# Fitting a nanobody to the helical face of an LprI-like protein

A lysine stood on a helix in the middle of this site, with a glutamate one turn away and hydrophobic side chains on either flank. It belonged to our target, a lysozyme inhibitor LprI-like N-terminal domain-containing protein from Bacillota. Every structure and outcome here was computed, and none was measured.

The target sequence, possibly a single domain: MKIAASKSYELWDAELNKIYGVLKQNLSKNEMEALKQKQRQWINYRDSQAEEAFNSVGRGTMGPLLEMETKASLTKDRCYELVDLYMK

The starting nanobody: EVQLVESGGGLVQAGGSLRLSCAASGFTLSNKIMYWYRQAPGKEREWVAAIMSGGRTFYADSVKGRFTISRDNSKNTVYLQMNSLKPEDTAVYYCNVPGEDRDGYWQNYWGQGTQVTVSS

Predicted structure:
């Protein structure tokens, strides 16, 4: 599961970057500036939630696994959210 | 087995047109996001166009007004109509479909690419 979680995050992060790149070239300047600020806030939120997941368990391999699973899940959710908001 | 096959590339003079096809097998395109990317020699792969599951389309600034992406769900195929071609459009063109594998994990599927060469 550790290998699968890391690959899952990597693939969702790549998809998020593709979505962001499409929007960067297709949103108005005002919409893109707002999205840019929301993305910064979202990154902080994602990292904070992943850190909480890491800290929720004891020592060993569970902390890093939960951290990575949390990053993957939140990144997946963000991909769907951006598509719903801007690309439907 | 998921497979994407691009076709329709070739040599064309500047100002000309080509229509690229991306035929999919092993899954249904009708509910997928489809991207076209291209890669020129010595450069990084760059995004060209996208079509959403609902049919809405998006284009890179460098191709807006010249390229049109479309989808024919009955043929499980996506097209890129390329008009007013410029030498700068010379690249290998790839189609890309993100999707879930049989285990539910997200995957990026890429075709092998089709060469487009635009001469002056």
């Amino acid at each position: 599961m550790k290998i699968a979680a890391s690959k899952s995050y990597e693939l969702w992060d790549a998809e998020l970057n593709k979505i962001y790149g499409v929007l960067k070239q297709n949103l108005s300047k005002n919409e893109m500036e707002a999205l840019k600020q929301k993305q910064r806030q979202w990154i902080n939120y994602r990292d904070s939630q992943a850190e909480e997941a890491f800290n929720s368990v004891g020592r060993g391999t569970m902390g890093p696994l939960l951290e990575m699973e949390t990053k993957a899940s939140l990144t997946k959710d963000r991909c769907y959210e951006l598509v719903d908001l801007y690309m439907k | 087995e998921v497979q994407l096959v691009e076709s329709g590339g070739g040599l064309v003079q500047a100002g000309g047109s080509l229509r690229l096809s991306c035929a999919a097998s092993g899954f249904t395109l009708s509910n997928k996001i489809m991207y076209w990317y291209r890669q020129a020699p010595g450069k990084e792969r760059e995004w060209v166009a996208a079509i959403m599951s609902g049919g809405r389309t998006f284009y890179a600034d460098s191709v807006k007004g010249r390229f049109t992406i479309s989808r024919d769900n009955s043929k499980n195929t996506v097209y890129l109509q390329m008009n007013s071609l410029k030498p700068e459009d010379t690249a290998v063109y790839y189609c890309n479909v993100p999707g879930e594998d049989r285990d539910g994990y997200w995957q990026n599927y890429w075709g092998q690419g089709t060469q487009v060469t635009v001469s002056s």

Numbering runs sequentially along each chain, without an antibody scheme. The lysine was the target's Lys18, hydrogen-bonded by the binder's Asn96 and Asn108, and its neighbour Glu15 was bonded by the binder's Tyr35. The binder's CDR2 loop covered the flank around target Val22 and Met87, while CDR3 reached target Leu11 and Trp12. All substitutions were in the binder, and each variant was compared with the baseline, the best design up to that point.

## 1. Around the charged centre

Tyr35→Phe/Glu100→Asn/Asn108→Leu was predicted to be very harmful, and no reliable pose emerged. In CDR1, phenylalanine lacked the hydroxyl for bonding to target Glu15. In CDR3, leucine could not replace Asn108's bond to target Lys18, while Glu100 had only brushed target Tyr80. Both central charges probably lost a polar partner.

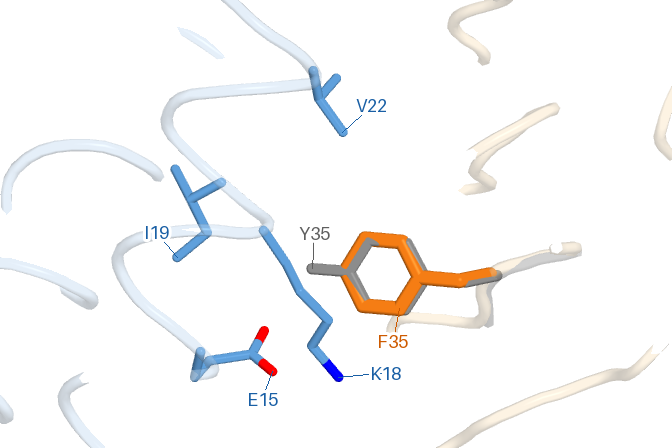
Tyr35→Phe on the earlier pose near target Glu15 and Lys18, with the old side chain gray, the new one orange and target residues blue. Each close-up shows one of several predicted models, with close polar atoms joined by dashes; only those that persist from model to model count as bonds in the text.

## 2. Leucines in CDR2

With Arg56→Leu/Phe58→Leu, predicted binding was much weaker, and the complex could not be modelled with confidence. Arg56 had hydrogen-bonded to the backbone of target Tyr86 and Lys88, and Phe58 had rested on target Val22, Asn26 and Met87. Leucine offered neither side-chain hydrogen bonds nor a broad ring.

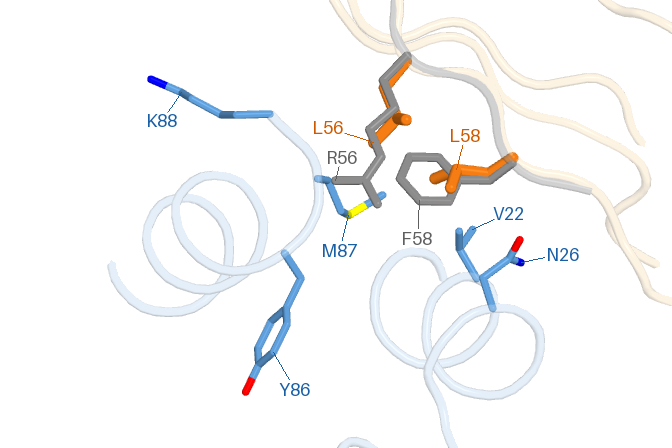
Arg56→Leu/Phe58→Leu on the earlier pose beside target Val22, Met87 and Lys88.

## 3. Flexible side chains in CDR2

Arg56→Met/Phe58→Gln came out far behind in the prediction, with no dependable placement. Methionine kept some of arginine's length without its hydrogen-bond donors. Glutamine put a polar amide where a ring had covered target Val22 and Met87, presumably a poor match for that greasy surface.

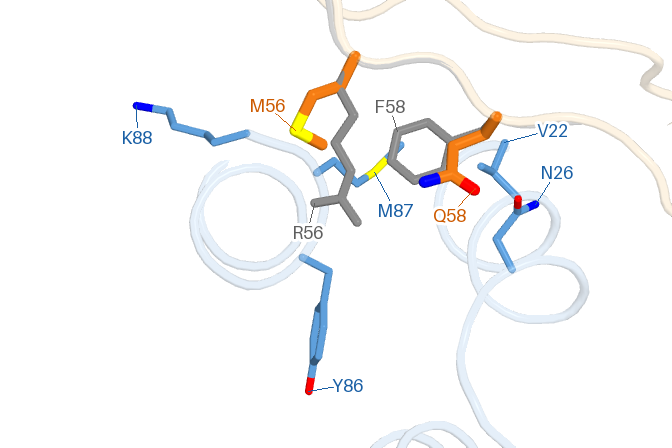
Arg56→Met/Phe58→Gln on the earlier pose near target Val22, Tyr86 and Met87.

## 4. Neighbouring aromatics

Predicted affinity was far lower for Phe58→Leu/Tyr59→Asn, and its pose was uncertain. Tyr59 had bonded to target Asn26 through its backbone, which asparagine could also do in principle. That cast suspicion on the missing Phe58 ring, although Tyr59 may have supported the binder's own fold.

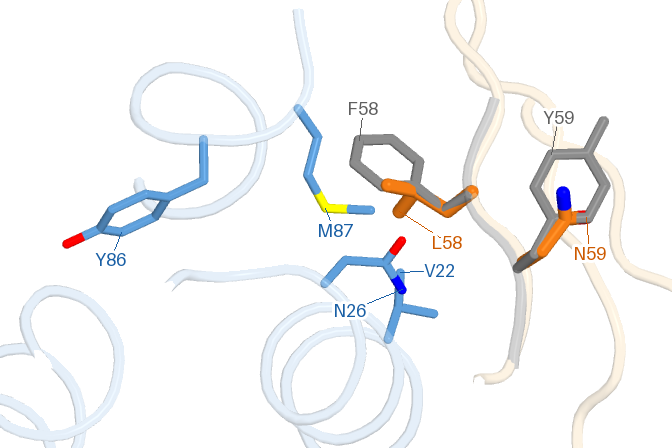
Phe58→Leu/Tyr59→Asn on the earlier pose beside target Val22, Asn26 and Met87.

## 5. Both flanks

The predicted effect of Arg56→Phe/Trp106→Leu was strongly negative, leaving no convincing complex. Phenylalanine could not reproduce Arg56's bonds to the end of the target chain. In CDR3, leucine replaced a larger ring that had lain against target Leu11, Trp12 and Glu15. Either change could have been responsible.

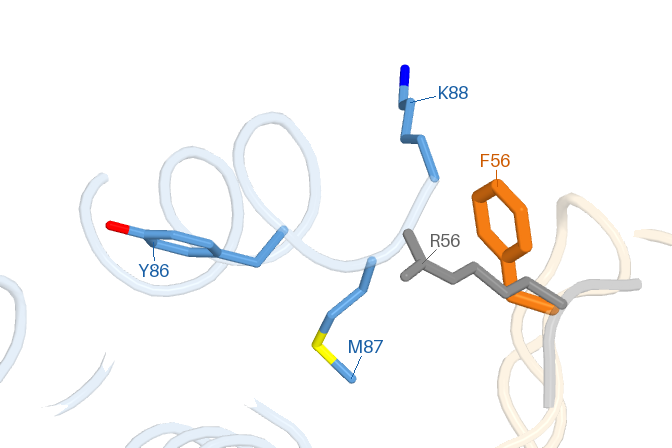
Arg56→Phe on the earlier pose near target Tyr86, Met87 and Lys88.

## 6. Positions 52 and 106

Met52→Val/Trp106→Glu came out far ahead in the prediction and became the baseline. In CDR2, the compact valine kept methionine's contact with target Met87. Glu106 gave up the tryptophan's packing and only grazed target Lys7, while the binder's Tyr35 gained packing against Glu15. Removing bulk may have let the binder settle better, but the contacts hardly explained so large a gain.

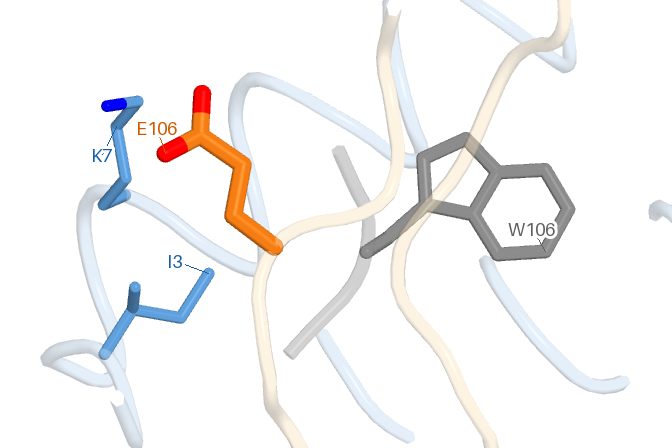
Trp106→Glu near target Ile3 and Lys7, with the old binder laid onto the new pose.

## 7. Across the three loops

Tyr35→Asp/Arg56→Tyr/Pro98→Ser was predicted to be severely harmful and yielded no trustworthy pose. Tyr35 had bonded to target Glu15 and packed against Lys18 and Val22, whereas aspartate was short and likely to repel Glu15. Also replaced were Arg56, which had bonded to the target's Tyr86 backbone, and CDR3's Pro98, which had rested on Glu15.

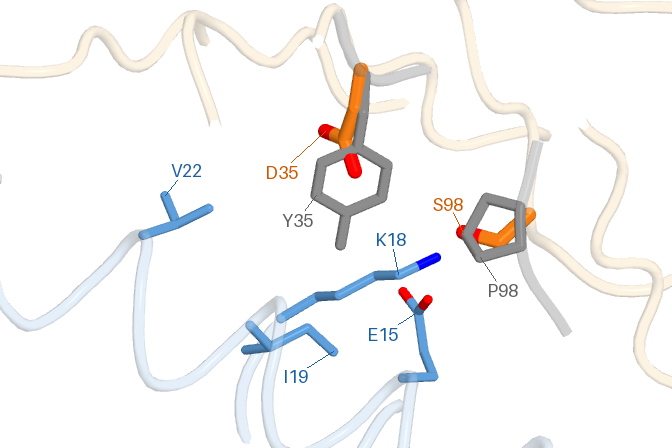
Tyr35→Asp/Pro98→Ser on the earlier pose beside target Glu15 and Lys18.

## 8. Tyrosines in CDR1 and CDR3

For Tyr35→Leu/Tyr105→Arg, predicted binding was far weaker, with the placement unresolved. Tyr105 had no lasting target contact in this baseline. The likelier cause was therefore position 35, where leucine supplied neither a ring nor a hydroxyl for target Glu15.

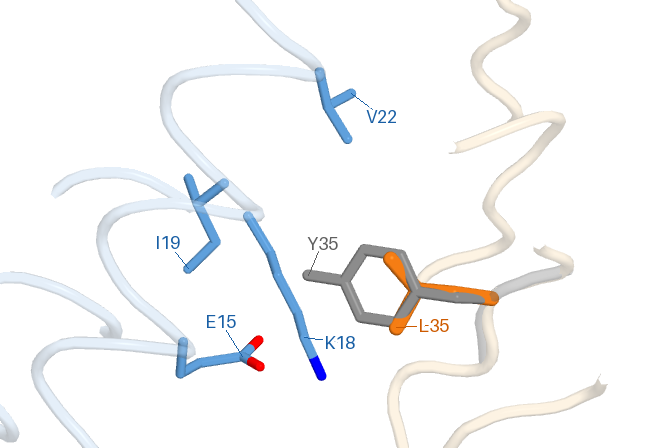
Tyr35→Leu on the earlier pose near target Glu15, Lys18 and Val22.

## 9. The middle of CDR3

Gly99→Asp/Arg102→Leu had a negative predicted effect. Glycine had skimmed target Trp12, and aspartate merely skimmed Leu11 as well. Position 102 made no consistent contact before or after. The contacts left this result unexplained, though losing glycine may have restricted the loop.

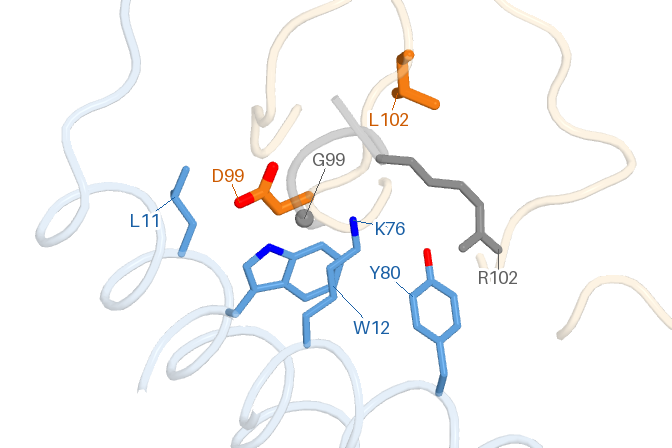
Gly99→Asp/Arg102→Leu with target Leu11, Trp12 and Tyr80.

## 10. The base of CDR3

Predicted affinity was higher with Asn96→Glu/Asn108→Asp, which was carried forward. Asn96 had hydrogen-bonded to target Lys18, and Asn108 had by now been barely in reach. Both acids formed salt bridges with that lysine, apparently outweighing their closeness to the like-charged Glu15. The binder's Tyr105 also settled onto target Leu11 and Trp12, while its Tyr37 left Lys18.

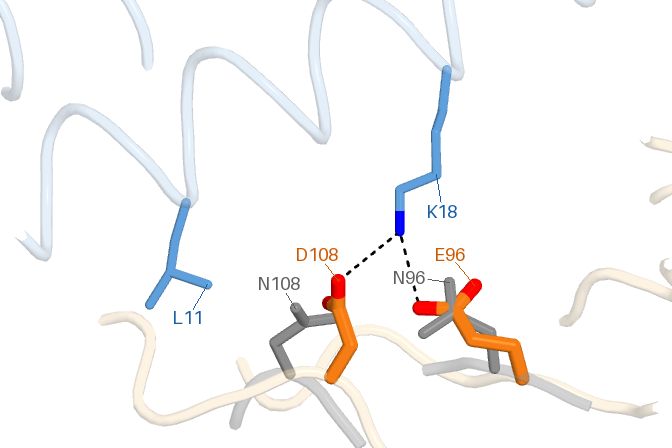
Asn96→Glu/Asn108→Asp with target Leu11 and Lys18.

## 11. Rings in CDR1 and CDR2

Lys32→Trp/Ser53→Tyr came out behind in the prediction. Neither original residue had held a steady contact. Trp32 packed against target Trp12, Cys79, Tyr80 and Val83 and bonded to Glu15, while Tyr53 only brushed Val83, Asp84 and Lys88. The binder's Glu100 lost its hold on Trp12 and Tyr80. Added contact did not ensure a gain, and the cause remained unclear.

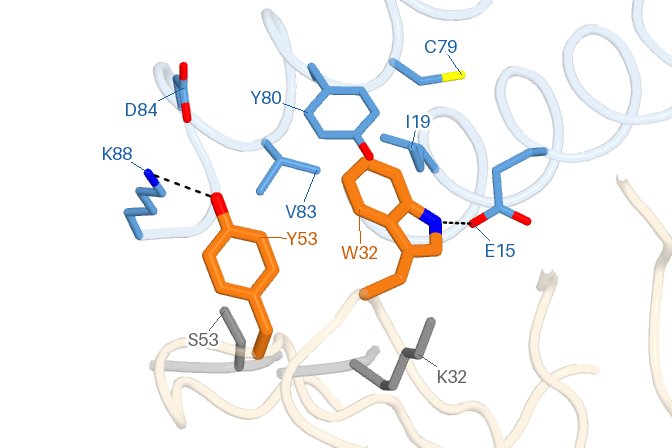
Lys32→Trp/Ser53→Tyr with target Glu15, Tyr80, Val83 and Asp84.

## 12. Positions 58 and 98

Phe58→Lys/Pro98→Val was predicted to be highly harmful, with no credible pose. Lysine brought a charge to the patch around target Val22 and Met87, which probably suited the phenylalanine ring better. Valine replaced the proline resting on target Glu15, and its share could not be separated.

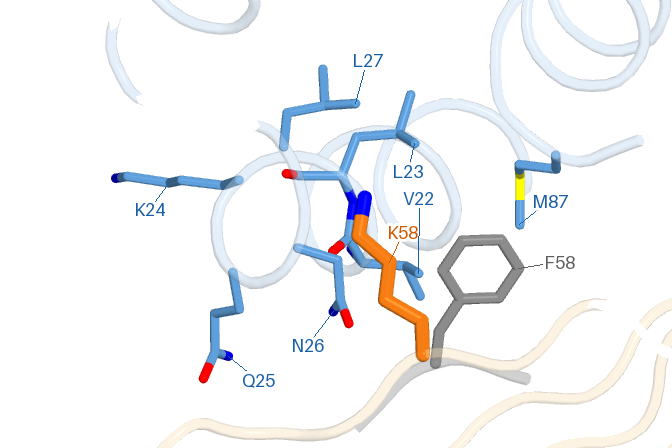
Phe58→Lys on the earlier pose near target Val22, Asn26 and Met87.

## 13. Smaller residues at 56 and 105

Predicted binding was much weaker for Arg56→Gly/Tyr105→Val, and the binder shifted. Gly56 made a backbone bond to target Lys88 but lost arginine's contacts with Tyr86 and Met87. Tyr105 had covered target Leu11 and Trp12 and bonded to Glu15, whereas valine only grazed Met1 and Ile3. Both flanks seemed to have loosened.

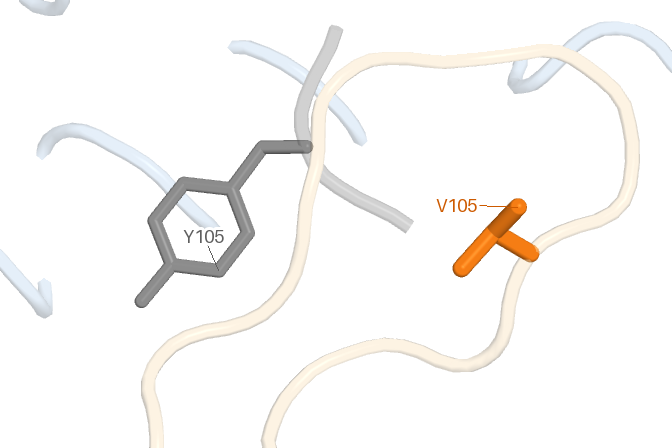
Tyr105→Val, with the old binder laid onto the new pose and no target residue close enough to draw.

## 14. The acids of CDR3

Glu96→Arg/Asp101→Glu/Glu106→Thr fell far behind in the prediction, and the binder moved elsewhere. Arg96 paired with target Glu67, plausibly because Lys18, the old salt-bridge partner, now repelled it. Positions 101 and 106, previously marginal, reached target Arg40 and Asn17 respectively, and the binder's Tyr35 lost Glu15 and Lys18.

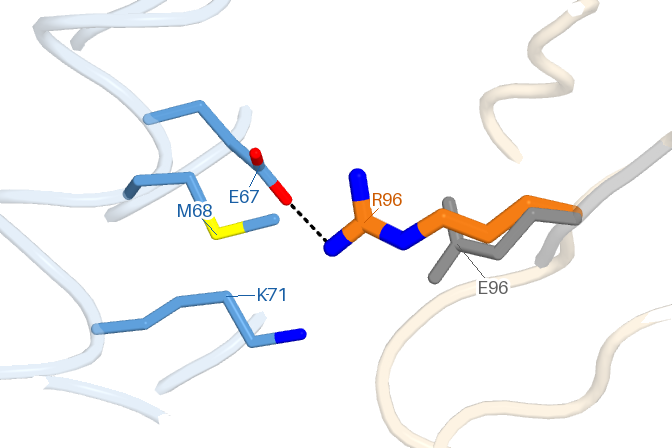
Glu96→Arg near target Glu67 and Lys71, with the old binder laid onto the new pose.

## 15. Larger residues at 35 and 106

The predicted effect of Tyr35→Trp/Glu106→Tyr was heavily negative. Trp35 packed against target Lys18 and Val22 but lost the bond to Glu15. Tyr106 covered target Leu11 and Trp12, where glutamate had scarcely reached, and the binder's Arg56 lost its bond to Lys88. The new packing apparently could not repay those losses.

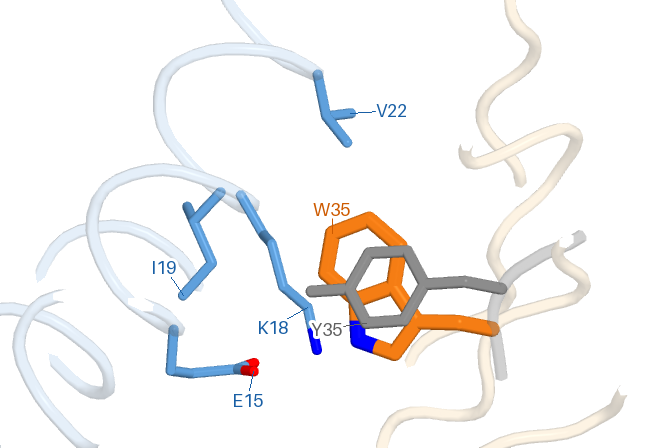
Tyr35→Trp with target Glu15, Lys18 and Val22.

## 16. Hydrophobic residues in CDR3

With Tyr105→Leu/Asp108→Phe, predicted affinity was far lower and no reliable pose remained. Leucine could not keep Tyr105's hydrogen bond to target Glu15, and phenylalanine could not keep Asp108's salt bridge to Lys18. Nonpolar groups probably served these charges poorly.

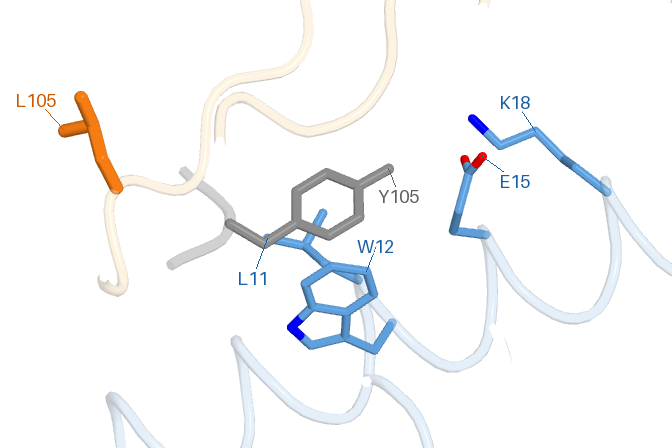
Tyr105→Leu on the earlier pose beside target Leu11, Trp12 and Glu15.

## 17. Shorter polar residues

Tyr35→His/Glu96→Asp was predicted to be very harmful, leaving the binder's position in doubt. Histidine could still donate a hydrogen bond and aspartate kept the charge, but both were shorter. They may have fallen short of target Glu15 and Lys18, respectively.

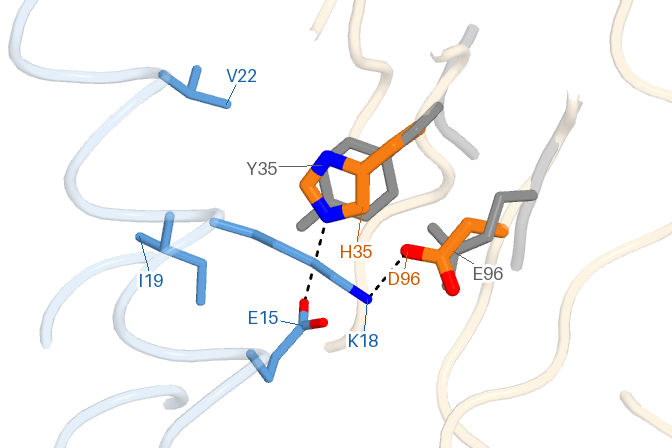
Tyr35→His/Glu96→Asp with target Glu15 and Lys18.

## 18. Polar residues on the flanks

Val52→Asn/Tyr105→Asp came out far behind in the prediction, without a convincing complex. Asparagine replaced a hydrophobic contact with target Met87. Aspartate removed the ring lying on target Leu11 and Trp12 and may have repelled Glu15, to which the tyrosine had bonded.

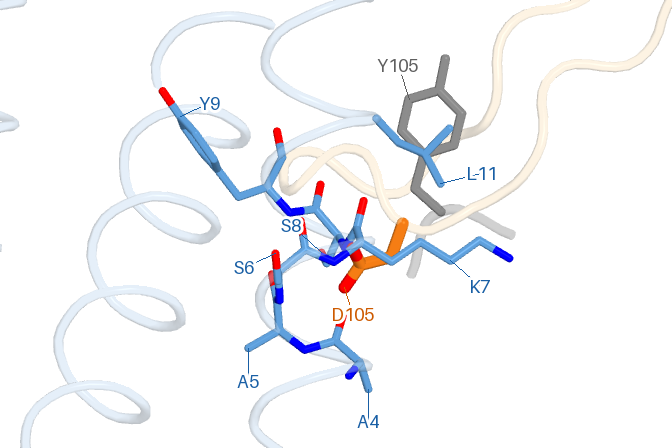
Tyr105→Asp on the earlier pose near target Lys7, Ser8 and Leu11.

## 19. CDR1 together with CDR3

Predicted binding was stronger with Lys32→Trp/Glu96→Asn/Pro98→Leu, the new baseline. Where lysine had made no steady contact, Trp32 lay against target Trp12, Cys79, Tyr80 and Val83 and bonded to Glu15. Leu98 extended proline's packing from Glu15 to Leu11 and Trp12. Asn96 exchanged a salt bridge for a hydrogen bond to Lys18, removing a like charge near Glu15, and the binder's Glu106 gained a bond to Trp12.

Trp32 had made the same contacts in variant 11, and the binder's Glu100 had lost the same ones. The accompanying substitutions therefore probably made the difference.

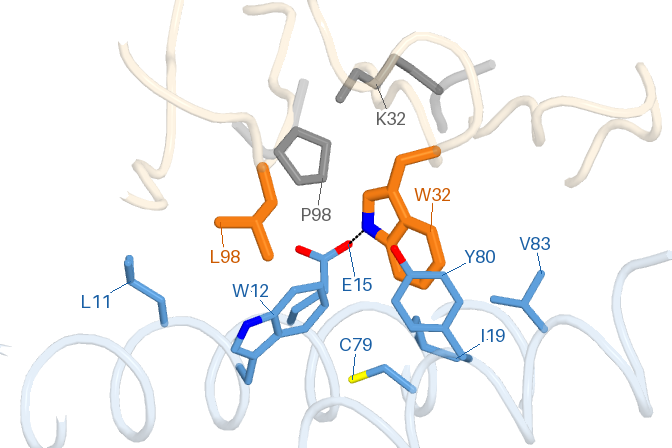
Lys32→Trp/Pro98→Leu with target Leu11, Trp12, Glu15 and Tyr80.

## What the target wanted

Variant 19 was the best design overall, far ahead of the start in the prediction and with a confidently modelled interface. It carried Lys32→Trp/Met52→Val/Pro98→Leu/Trp106→Glu/Asn108→Asp.

Its sequence: EVQLVESGGGLVQAGGSLRLSCAASGFTLSNWIMYWYRQAPGKEREWVAAIVSGGRTFYADSVKGRFTISRDNSKNTVYLQMNSLKPEDTAVYYCNVLGEDRDGYEQDYWGQGTQVTVSS

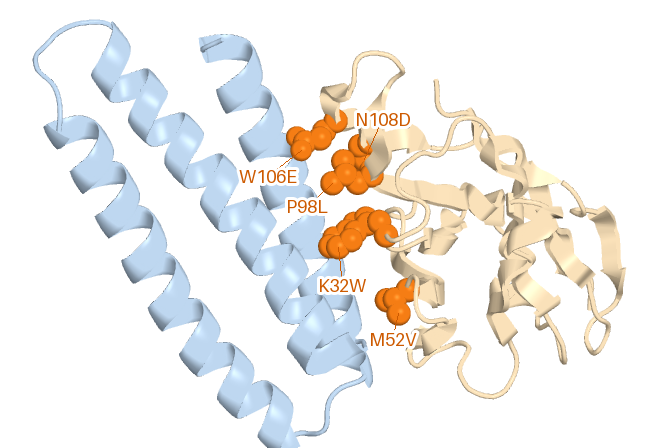
The final complex, with the target pale blue, the binder pale orange and side chains that differ from the start as orange spheres.

Because substitutions always came in groups, each position's preference remained an inference. At the centre, the predictions favored the binder's Tyr35 for target Glu15, and Asp108 with a neutral Asn96 for Lys18. On one flank, they favored the Phe58 ring and a small hydrophobic Val52 against target Met87, with Arg56 bonding to the target's terminal backbone. On the other, they favored Trp32 and Leu98 together around target Trp12, with Glu106 bonding to Ser8 and Trp12 and forming a salt bridge to Lys76.

The predictions argued against replacing Tyr35, Arg56 or Phe58, since every variant that did so fell far behind. They also argued against shortening Tyr105, facing target Lys18 with a positive or greasy side chain, and adding bulk at the cost of the hydrogen bond to Glu15.